# Mutations in an antibody Fv directed at an allophanate hydrolase C-terminal domain-containing protein

The target is a bacterial allophanate hydrolase C-terminal domain-containing protein.

Target sequence (residues cited without a prefix): MDNLRMFVNGQAMSGGSLNTALAGARFLGPATTAPLYRFYSVRDEFPGLHPVGAGGHAVPGELYEVTYEILREHLLPGEPPELELGVIELADGSGTLSMRMRAEALRAPGVTDISEAGGWRAHLAGTGR

Starting Fv (heavy chain H: and light chain L:, each numbered sequentially): VH: QVQLVQSGAEVKKPGASVKLSCKASGFTSKYDYISWVRQAPGQGLEWMGEINPQYSRTNYAQKFQGRVTITADTSTSTAYMELSSLRSEDTAVYYCARESLYIIGGIATVISDGFDSWGQGTLVTVSS VL: DIQMTQSPSSLSASVGDKVTITCHASQGIGNKLAWYQQKPGKAPKPLIYAASNLRSGVPSRFSGGGSGADYTLTISSLQPEDFATYYCQQYYTLPHTFGQGTKVEIK

Structure prediction before any mutation:
Amino acid sequence: MDNLRMFVNGQAMSGGSLNTALAGARFLGPATTAPLYRFYSVRDEFPGLHPVGAGGHAVPGELYEVTYEILREHLLPGEPPELELGVIELADGSGTLSMRMRAEALRAPGVTDISEAGGWRAHLAGTGR
Amino acid sequence: QVQLVQSGAEVKKPGASVKLSCKASGFTSKYDYISWVRQAPGQGLEWMGEINPQYSRTNYAQKFQGRVTITADTSTSTAYMELSSLRSEDTAVYYCARESLYIIGGIATVISDGFDSWGQGTLVTVSS
Amino acid sequence: DIQMTQSPSSLSASVGDKVTITCHASQGIGNKLAWYQQKPGKAPKPLIYAASNLRSGVPSRFSGGGSGADYTLTISSLQPEDFATYYCQQYYTLPHTFGQGTKVEIK
Repeated sequence: MDNLRMFVNGQAMSGGSLNTALAGARFLGPATTAPLYRFYSVRDEFPGLHPVGAGGHAVPGELYEVTYEILREHLLPGEPPELELGVIELADGSGTLSMRMRAEALRAPGVTDISEAGGWRAHLAGTGR
Repeated sequence: QVQLVQSGAEVKKPGASVKLSCKASGFTSKYDYISWVRQAPGQGLEWMGEINPQYSRTNYAQKFQGRVTITADTSTSTAYMELSSLRSEDTAVYYCARESLYIIGGIATVISDGFDSWGQGTLVTVSS
Repeated sequence: DIQMTQSPSSLSASVGDKVTITCHASQGIGNKLAWYQQKPGKAPKPLIYAASNLRSGVPSRFSGGGSGADYTLTISSLQPEDFATYYCQQYYTLPHTFGQGTKVEIK
């Protein structure tokens, strides 16, 4: 079974508090989603992408090579209930694995649309956190 | 076929450091990795670490974490490995080796074909 | 870390013999298994990648097989230039790890 390309856009990015879950995973470079997503902050603890078809935003993030074991043992078990594993489209038209925001979580308290911020790093810089 | 040419043999005293070079004929992809692998006399092969020269990202074997530093200069297509606090047990031939990753269709599968090129090796002798 | 164990550690064989070397990984490695040939004073020479794919220029008498955790290298009719030490290596996850080697000697 071959390894997988995974897009991360929050705390698992380089310099983020959860990047250690990607220890032993190879960095494949920065990337941006196709402009098909809204981007949400959940209690300013982590973000989530939500697909909208049209009129969305391109969201910056990073690509990693993950083994099946990294995905199963280190990434998915630590994911919050607001997120689910899915497939997203990148700006270059290719697909990749990524965590996505569950539709039912969009209405929860503490969820804020941050699509205009220009990504998670930009959002955190604006909050002073 | 990428060619890898390494720097010449080194003789060092215990406690010193050594910095070896590995010149590639070119880095052909942003997904190229240069690894360092050593072989003590009469022993097997031991992976020490790697670098992606495009992004300057490294991974080190736990045994060498804190003693090894791998760097690269993309303008000269050269990778370097520095090993500090040398001991007699570090006497070995040090090889560089190249691996490249490919991304293919579907859910963006990542493929590697392992090490496809090796340098000629550099003997490092650590003796008092 | 994934431990790689080769068997046998050494063997003696004659020209024309069939030689089989095994490599056991401490877990499944998804066919991310390479074989190298090394002669004294020389760098390892890539022979096989992805368990069974021959490198360019490697004679067809070499073949690789296996899956999961257990892999083989076979030389169907040993030639004088095949006396060397052979290493398996997993490249499924970091750190990359090698078998201890199998020395193939002249009988």

All structures and binding changes described here are computed, not measured.

## H:Arg57→Gln + H:Glu99→Tyr + H:Ile107→Leu

Relative to the starting design, the first parent, these mutations make the Fv a poorer predicted binder. In CDR-H2, H:Arg57 hydrogen-bonds to Ser14 and lies against Phe27, whereas the shorter glutamine keeps only the Phe27 contact. In CDR-H3, H:Glu99 forms a salt bridge with Arg26, which tyrosine replaces with a neutral hydrogen bond and packing. H:Ile107 rests on Leu97, but leucine only grazes Gly95. Any of these losses could contribute, and the parent is retained.

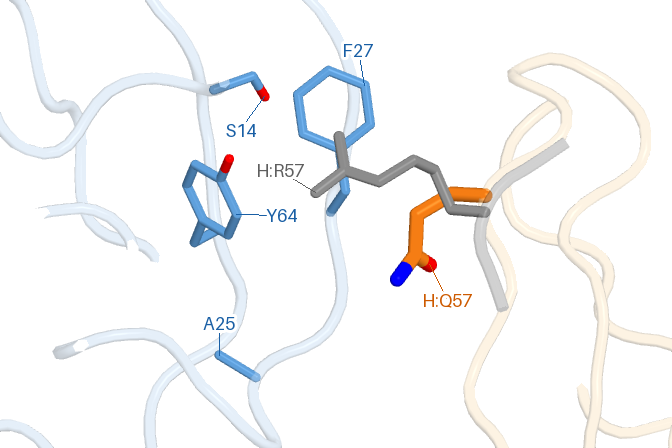
H:Arg57→Gln beside target Ser14, Phe27 and Tyr64, with the old side chain gray, the new one orange and target residues blue. The close-ups each come from a single predicted structure, whose polar contacts are dashed; only those that persist from model to model count as bonds in the text.

## H:Tyr55→Pro + H:Leu101→Glu + H:Val110→Leu

For the Fv carrying these mutations, predicted association is on par with the parent. The H:Tyr55 ring in CDR-H2 covers the target strand from Phe27 to Pro30, and proline gives up that contact. In CDR-H3, H:Glu101 turns packing against Arg26 into a salt bridge but approaches the like-charged Glu65. H:Leu110 preserves the backbone hydrogen bond to Asn3 and the contacts with Arg5 and Glu65, while losing packing against Asn3 and Leu4.

Nearby, H:Arg57 shifts from Ser14 and Phe27 to Leu28 and Gly29, and H:Asn59 replaces H:Tyr33 in bonding to the Phe27 backbone. Gains and losses may cancel. The parent stays.

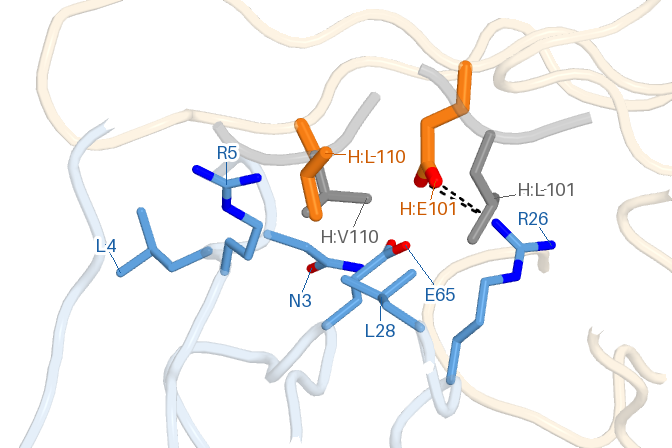
H:Val110→Leu and H:Leu101→Glu among target Asn3, Leu4, Arg5, Arg26, Leu28 and Glu65.

## H:Ser100→Val

In predicted binding, the H:Ser100→Val variant is essentially unchanged. Neither side chain makes a persistent target contact from this CDR-H3 position, which probably explains why exchanging a hydroxyl for a branched hydrophobic group matters so little. Serine is kept.

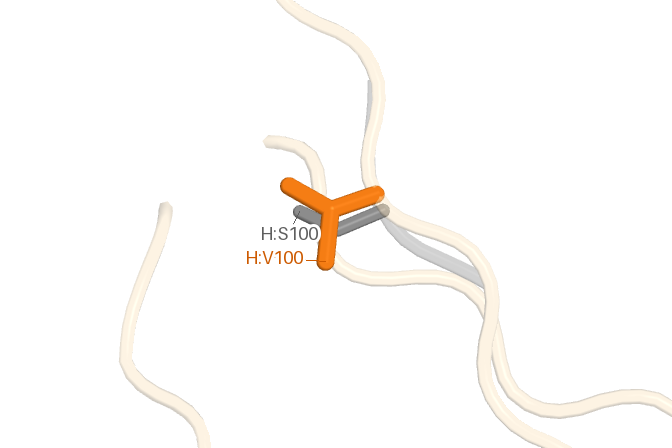
H:Ser100→Val, with no target residue near enough to be drawn.

## H:Tyr33→Phe + H:Ile111→Thr + L:Lys32→His

Relative to the parent, this combination makes the Fv a better predicted binder. In CDR-H1, H:Phe33 still lies against Arg26, although it lacks the hydroxyl that bonded to the Phe27 backbone. The other mutations meet Asp2, in the target's N-terminal loop. In CDR-H3, H:Thr111 adds a hydrogen bond where isoleucine offered only packing, and in CDR-L1, L:His32 replaces the lysine salt bridge with a hydrogen bond while staying in close contact. Elsewhere, H:Ile107 moves from Leu97 to Val87, and L:Tyr92 leaves Thr67.

Two short hydrogen-bond donors plausibly suit the Asp2 carboxylate, but no single mutation can be credited. This variant becomes the parent.

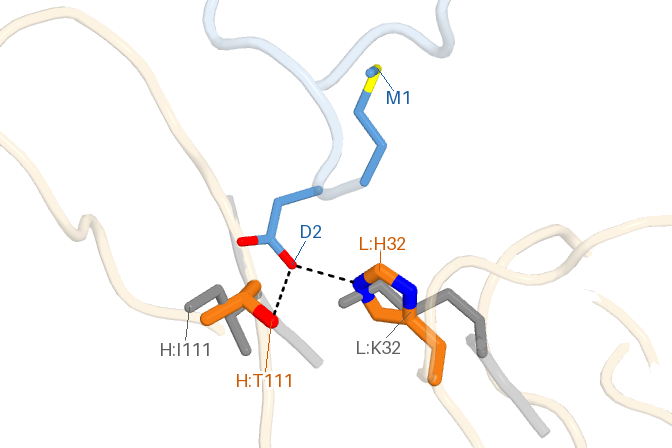
L:Lys32→His and H:Ile111→Thr beside target Met1 and Asp2.

## H:Glu50→Trp + H:Gly106→Asn

With this pair, predicted association is strongly disfavored relative to the parent. The variant cannot be placed reliably on the target, so only the parent's contacts are informative. There, H:Glu50 in CDR-H2 forms a salt bridge with Arg26, and H:Gly106 in CDR-H3 brushes Gly95. Tryptophan removes the charge and adds bulk, while asparagine may restrict a loop conformation that glycine allows. Neither is carried forward.

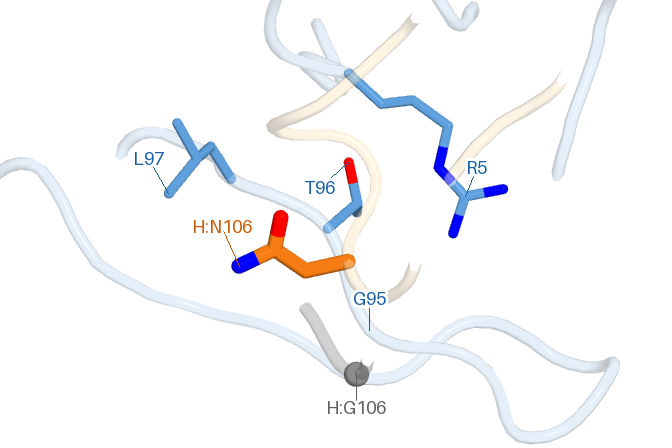
H:Gly106→Asn, laid onto the parent's pose, near target Arg5, Gly95, Thr96 and Leu97.

## H:Glu50→Asn + H:Asn52→Val

Predicted binding of this CDR-H2 variant is severely impaired, and its position on the target is uncertain. H:Asn52 makes only a glancing contact with Phe27 in the parent. Asparagine at H:50 is small and polar, yet, like tryptophan, it cannot form the salt bridge to Arg26. The shared loss of charge is a likely explanation for both results, although each variant carries a second mutation. The parent is retained.

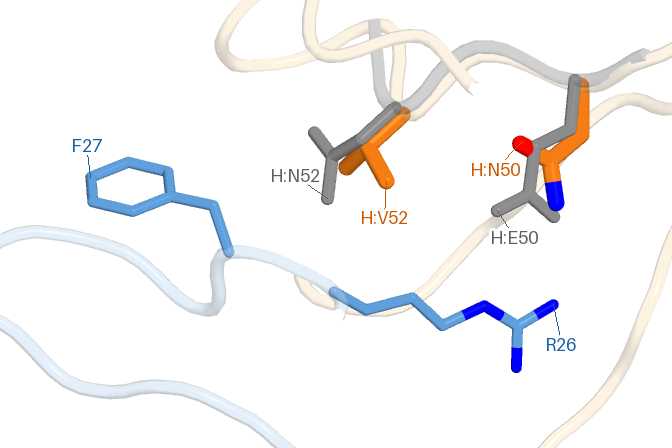
H:Asn52→Val and H:Glu50→Asn, laid onto the parent's pose, beside target Arg26 and Phe27.

## L:Gly30→Asn + L:His32→Lys

These CDR-L1 mutations yield a predicted binder equivalent to the parent. L:Gly30 makes a backbone-to-backbone hydrogen bond with Met1, and asparagine both bonds to that backbone and packs against the residue. The restored L:Lys32 loses histidine's Asp2 contacts without recovering its original salt bridge, and H:Ile103 loses contact with Arg5. Extra packing at Met1 may offset these losses, or histidine may simply be dispensable. The parent stays.

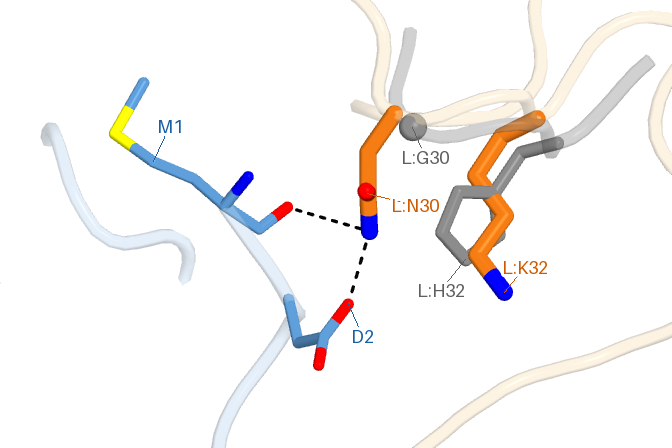
L:Gly30→Asn and L:His32→Lys beside target Met1 and Asp2.

## L:Gly30→Ser + L:Arg55→Tyr + L:His96→Leu

For this variant, computed association is on par with the parent. Like asparagine, L:Ser30 bonds to the Met1 backbone and lies against that residue. Position L:55 in CDR-L2 has no lasting target contact as either arginine or tyrosine. In CDR-L3, L:Leu96 gives up histidine's hydrogen bond to Arg26 and scarcely reaches it, while H:Ile107 loses contact with Val87. The neutral result suggests that this hydrogen bond to Arg26 is expendable. The parent is unchanged.

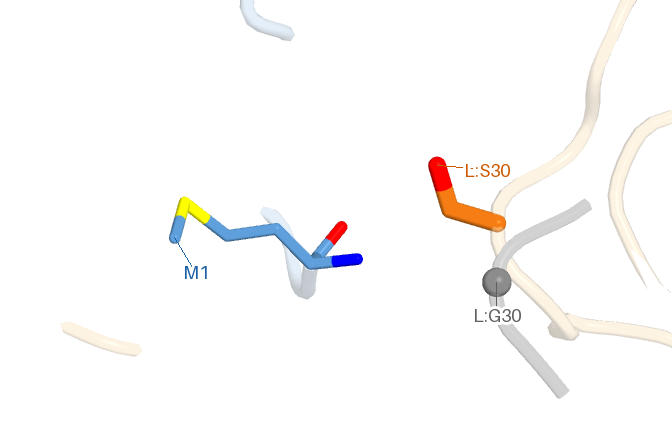
L:Gly30→Ser beside target Met1.

## H:Ile107→Thr + L:His96→Leu

Predicted binding of this variant is improved. H:Ile107 lies against Val87 and shares a backbone hydrogen bond with Thr96, whereas the smaller, polar threonine only skims Arg5 and Gly95. L:Leu96 again forfeits the hydrogen bond to Arg26. L:Tyr92 regains Thr67, and H:Ile103 loses Arg5.

These changes are mostly losses and do not explain the gain. The earlier neutral result with L:Leu96 points tentatively to H:Thr107, but neither is tested alone. Both enter the new parent.

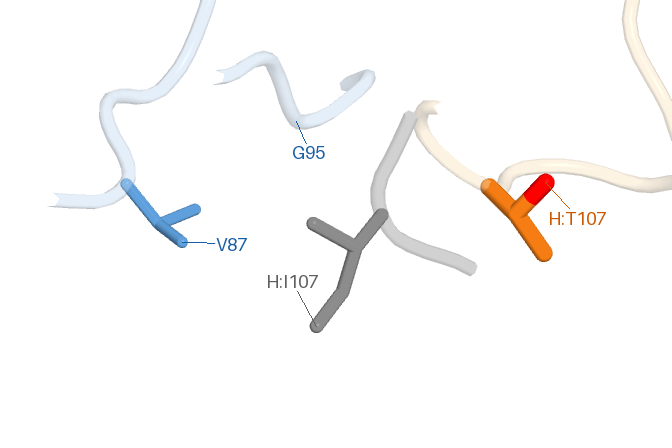
H:Ile107→Thr near target Val87 and Gly95.

## H:Arg57→Leu

Relative to the parent, H:Arg57→Leu makes the Fv a far poorer predicted binder, with no dependable placement on the target. In the parent, the arginine lies along Phe27 and hydrogen-bonds to Ser14 and Tyr64. Leucine is shorter and has no side-chain donor. This single mutation suggests a need for arginine's reach and polar tip, consistent with the earlier decline of the variant containing H:Gln57. Arginine is kept.

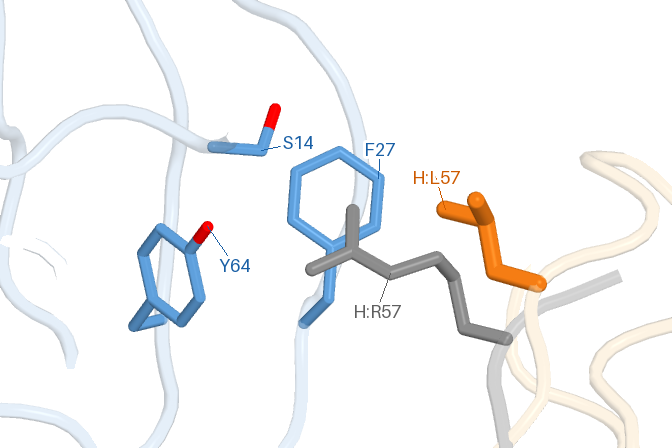
H:Arg57→Leu among target Ser14, Phe27 and Tyr64.

## H:Ala108→Val

For the Fv carrying H:Ala108→Val, predicted association is favored over the parent. This CDR-H3 residue pairs with the target's N-terminal strand through a backbone hydrogen bond to Arg5. Valine preserves that bond and adds packing against Thr96 and Leu97. Its β-branched side chain suits an extended backbone and probably fills space that alanine leaves open. The variant becomes the parent.

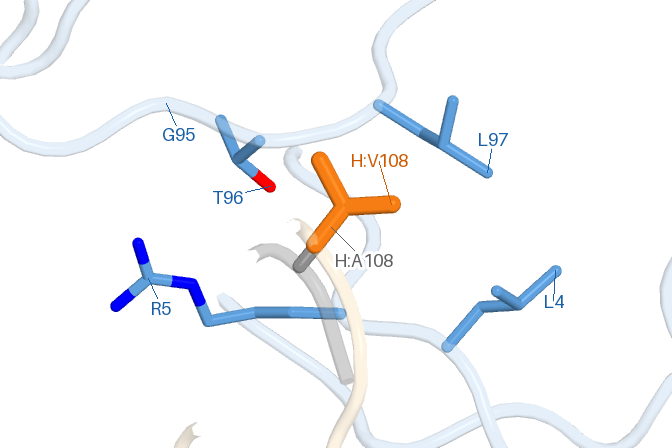
H:Ala108→Val among target Leu4, Arg5, Gly95, Thr96 and Leu97.

## H:Ile103→Val

In modelled binding, the H:Ile103→Val variant is about unchanged. Both side chains rest against Arg5 from CDR-H3, so the extra carbon of isoleucine appears to add little. A backbone hydrogen bond between L:Gly30 and Met1 reappears without evident benefit. Isoleucine is retained.

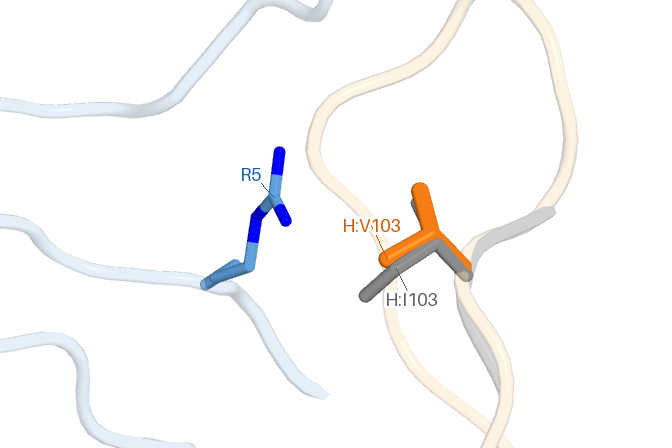
H:Ile103→Val beside target Arg5.

## H:Tyr31→Arg + H:Asn52→Leu + H:Tyr55→Asn

These mutations make the Fv a much poorer predicted binder, and the resulting complex is too uncertain to interpret. In the parent, H:Tyr31 in CDR-H1 contacts Leu28, H:Asn52 grazes Phe27, and H:Tyr55 spans Phe27 to Pro30. Replacing both rings with polar side chains may strip the cover from this largely nonpolar strand. H:Asn52 could also matter, since both variants that replace it fare very poorly. The parent stays.

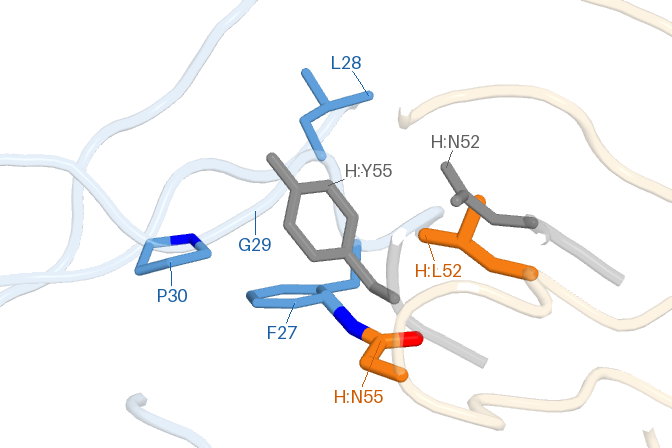
H:Tyr55→Asn and H:Asn52→Leu beside target Phe27, Leu28, Gly29 and Pro30.

## H:Tyr55→Val + H:Leu101→Tyr

With this pair, predicted association is strongly disfavored, and no reliable binding geometry emerges. Valine is probably too small to cover Phe27 through Pro30, and tyrosine may crowd Arg26 where H:Leu101 fits against it. Loss of H:Tyr55 alone is an incomplete explanation, because proline there is tolerated alongside H:Glu101 and H:Leu110, possibly through compensating contacts. The parent is retained.

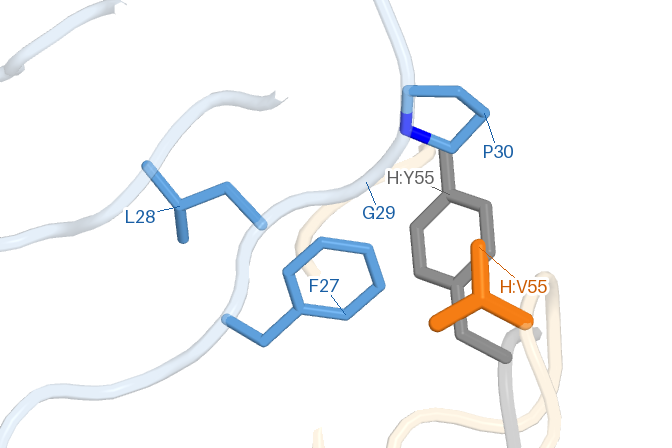
H:Tyr55→Val beside target Phe27, Leu28, Gly29 and Pro30.

## Final design

The best design carries H:Tyr33→Phe + H:Ile107→Thr + H:Ala108→Val + H:Ile111→Thr + L:Lys32→His + L:His96→Leu. It is predicted to bind far better than the starting Fv, with moderate confidence in the modelled interface.

Final sequence: VH: QVQLVQSGAEVKKPGASVKLSCKASGFTSKYDFISWVRQAPGQGLEWMGEINPQYSRTNYAQKFQGRVTITADTSTSTAYMELSSLRSEDTAVYYCARESLYIIGGTVTVTSDGFDSWGQGTLVTVSS VL: DIQMTQSPSSLSASVGDKVTITCHASQGIGNHLAWYQQKPGKAPKPLIYAASNLRSGVPSRFSGGGSGADYTLTISSLQPEDFATYYCQQYYTLPLTFGQGTKVEIK

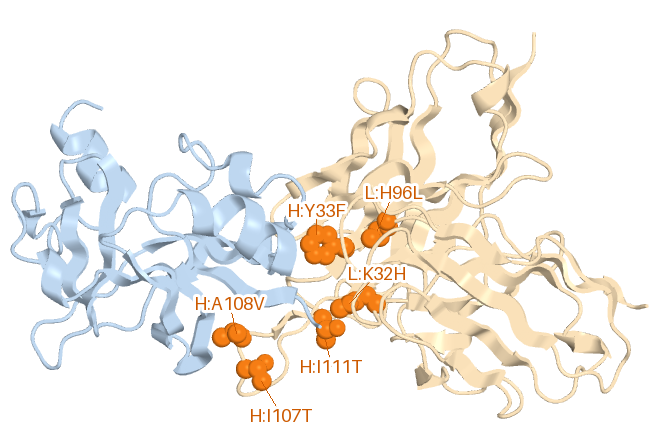
The final complex, with the target pale blue, the Fv pale orange and side chains that differ from the start as orange spheres.

## What the predictions favor against this target

The predictions favor acidic partners for Arg26 at H:Glu50 and H:Glu99, with nonpolar packing from H:Phe33, H:Leu101 and L:Leu94. Along Phe27 to Pro30, they favor the rings of H:Tyr31 and H:Tyr55, together with H:Arg57, whose long, polar side chain reaches Ser14.

At the N-terminal strand, the preferred CDR-H3 makes backbone hydrogen bonds to Arg5 and Asn3 through H:Val108 and H:Val110, with the compact, branched H:Val108 also contacting Thr96 and Leu97. Asp2 accepts a hydrogen bond from L:His32, and L:Tyr92 engages Asn3, Thr67 and Glu69. Threonines at H:107 and H:111 accompany predicted gains, although their individual roles are unresolved. Positions H:100, H:103 and L:30 tolerate the substitutions tried.

The clearest change to avoid is a hydrophobic replacement of H:Arg57. On evidence from combined mutations, the predictions also argue against neutralizing H:Glu50 or H:Glu99, making H:Asn52 hydrophobic, or removing the tyrosines over Phe27 to Pro30 without compensating contacts.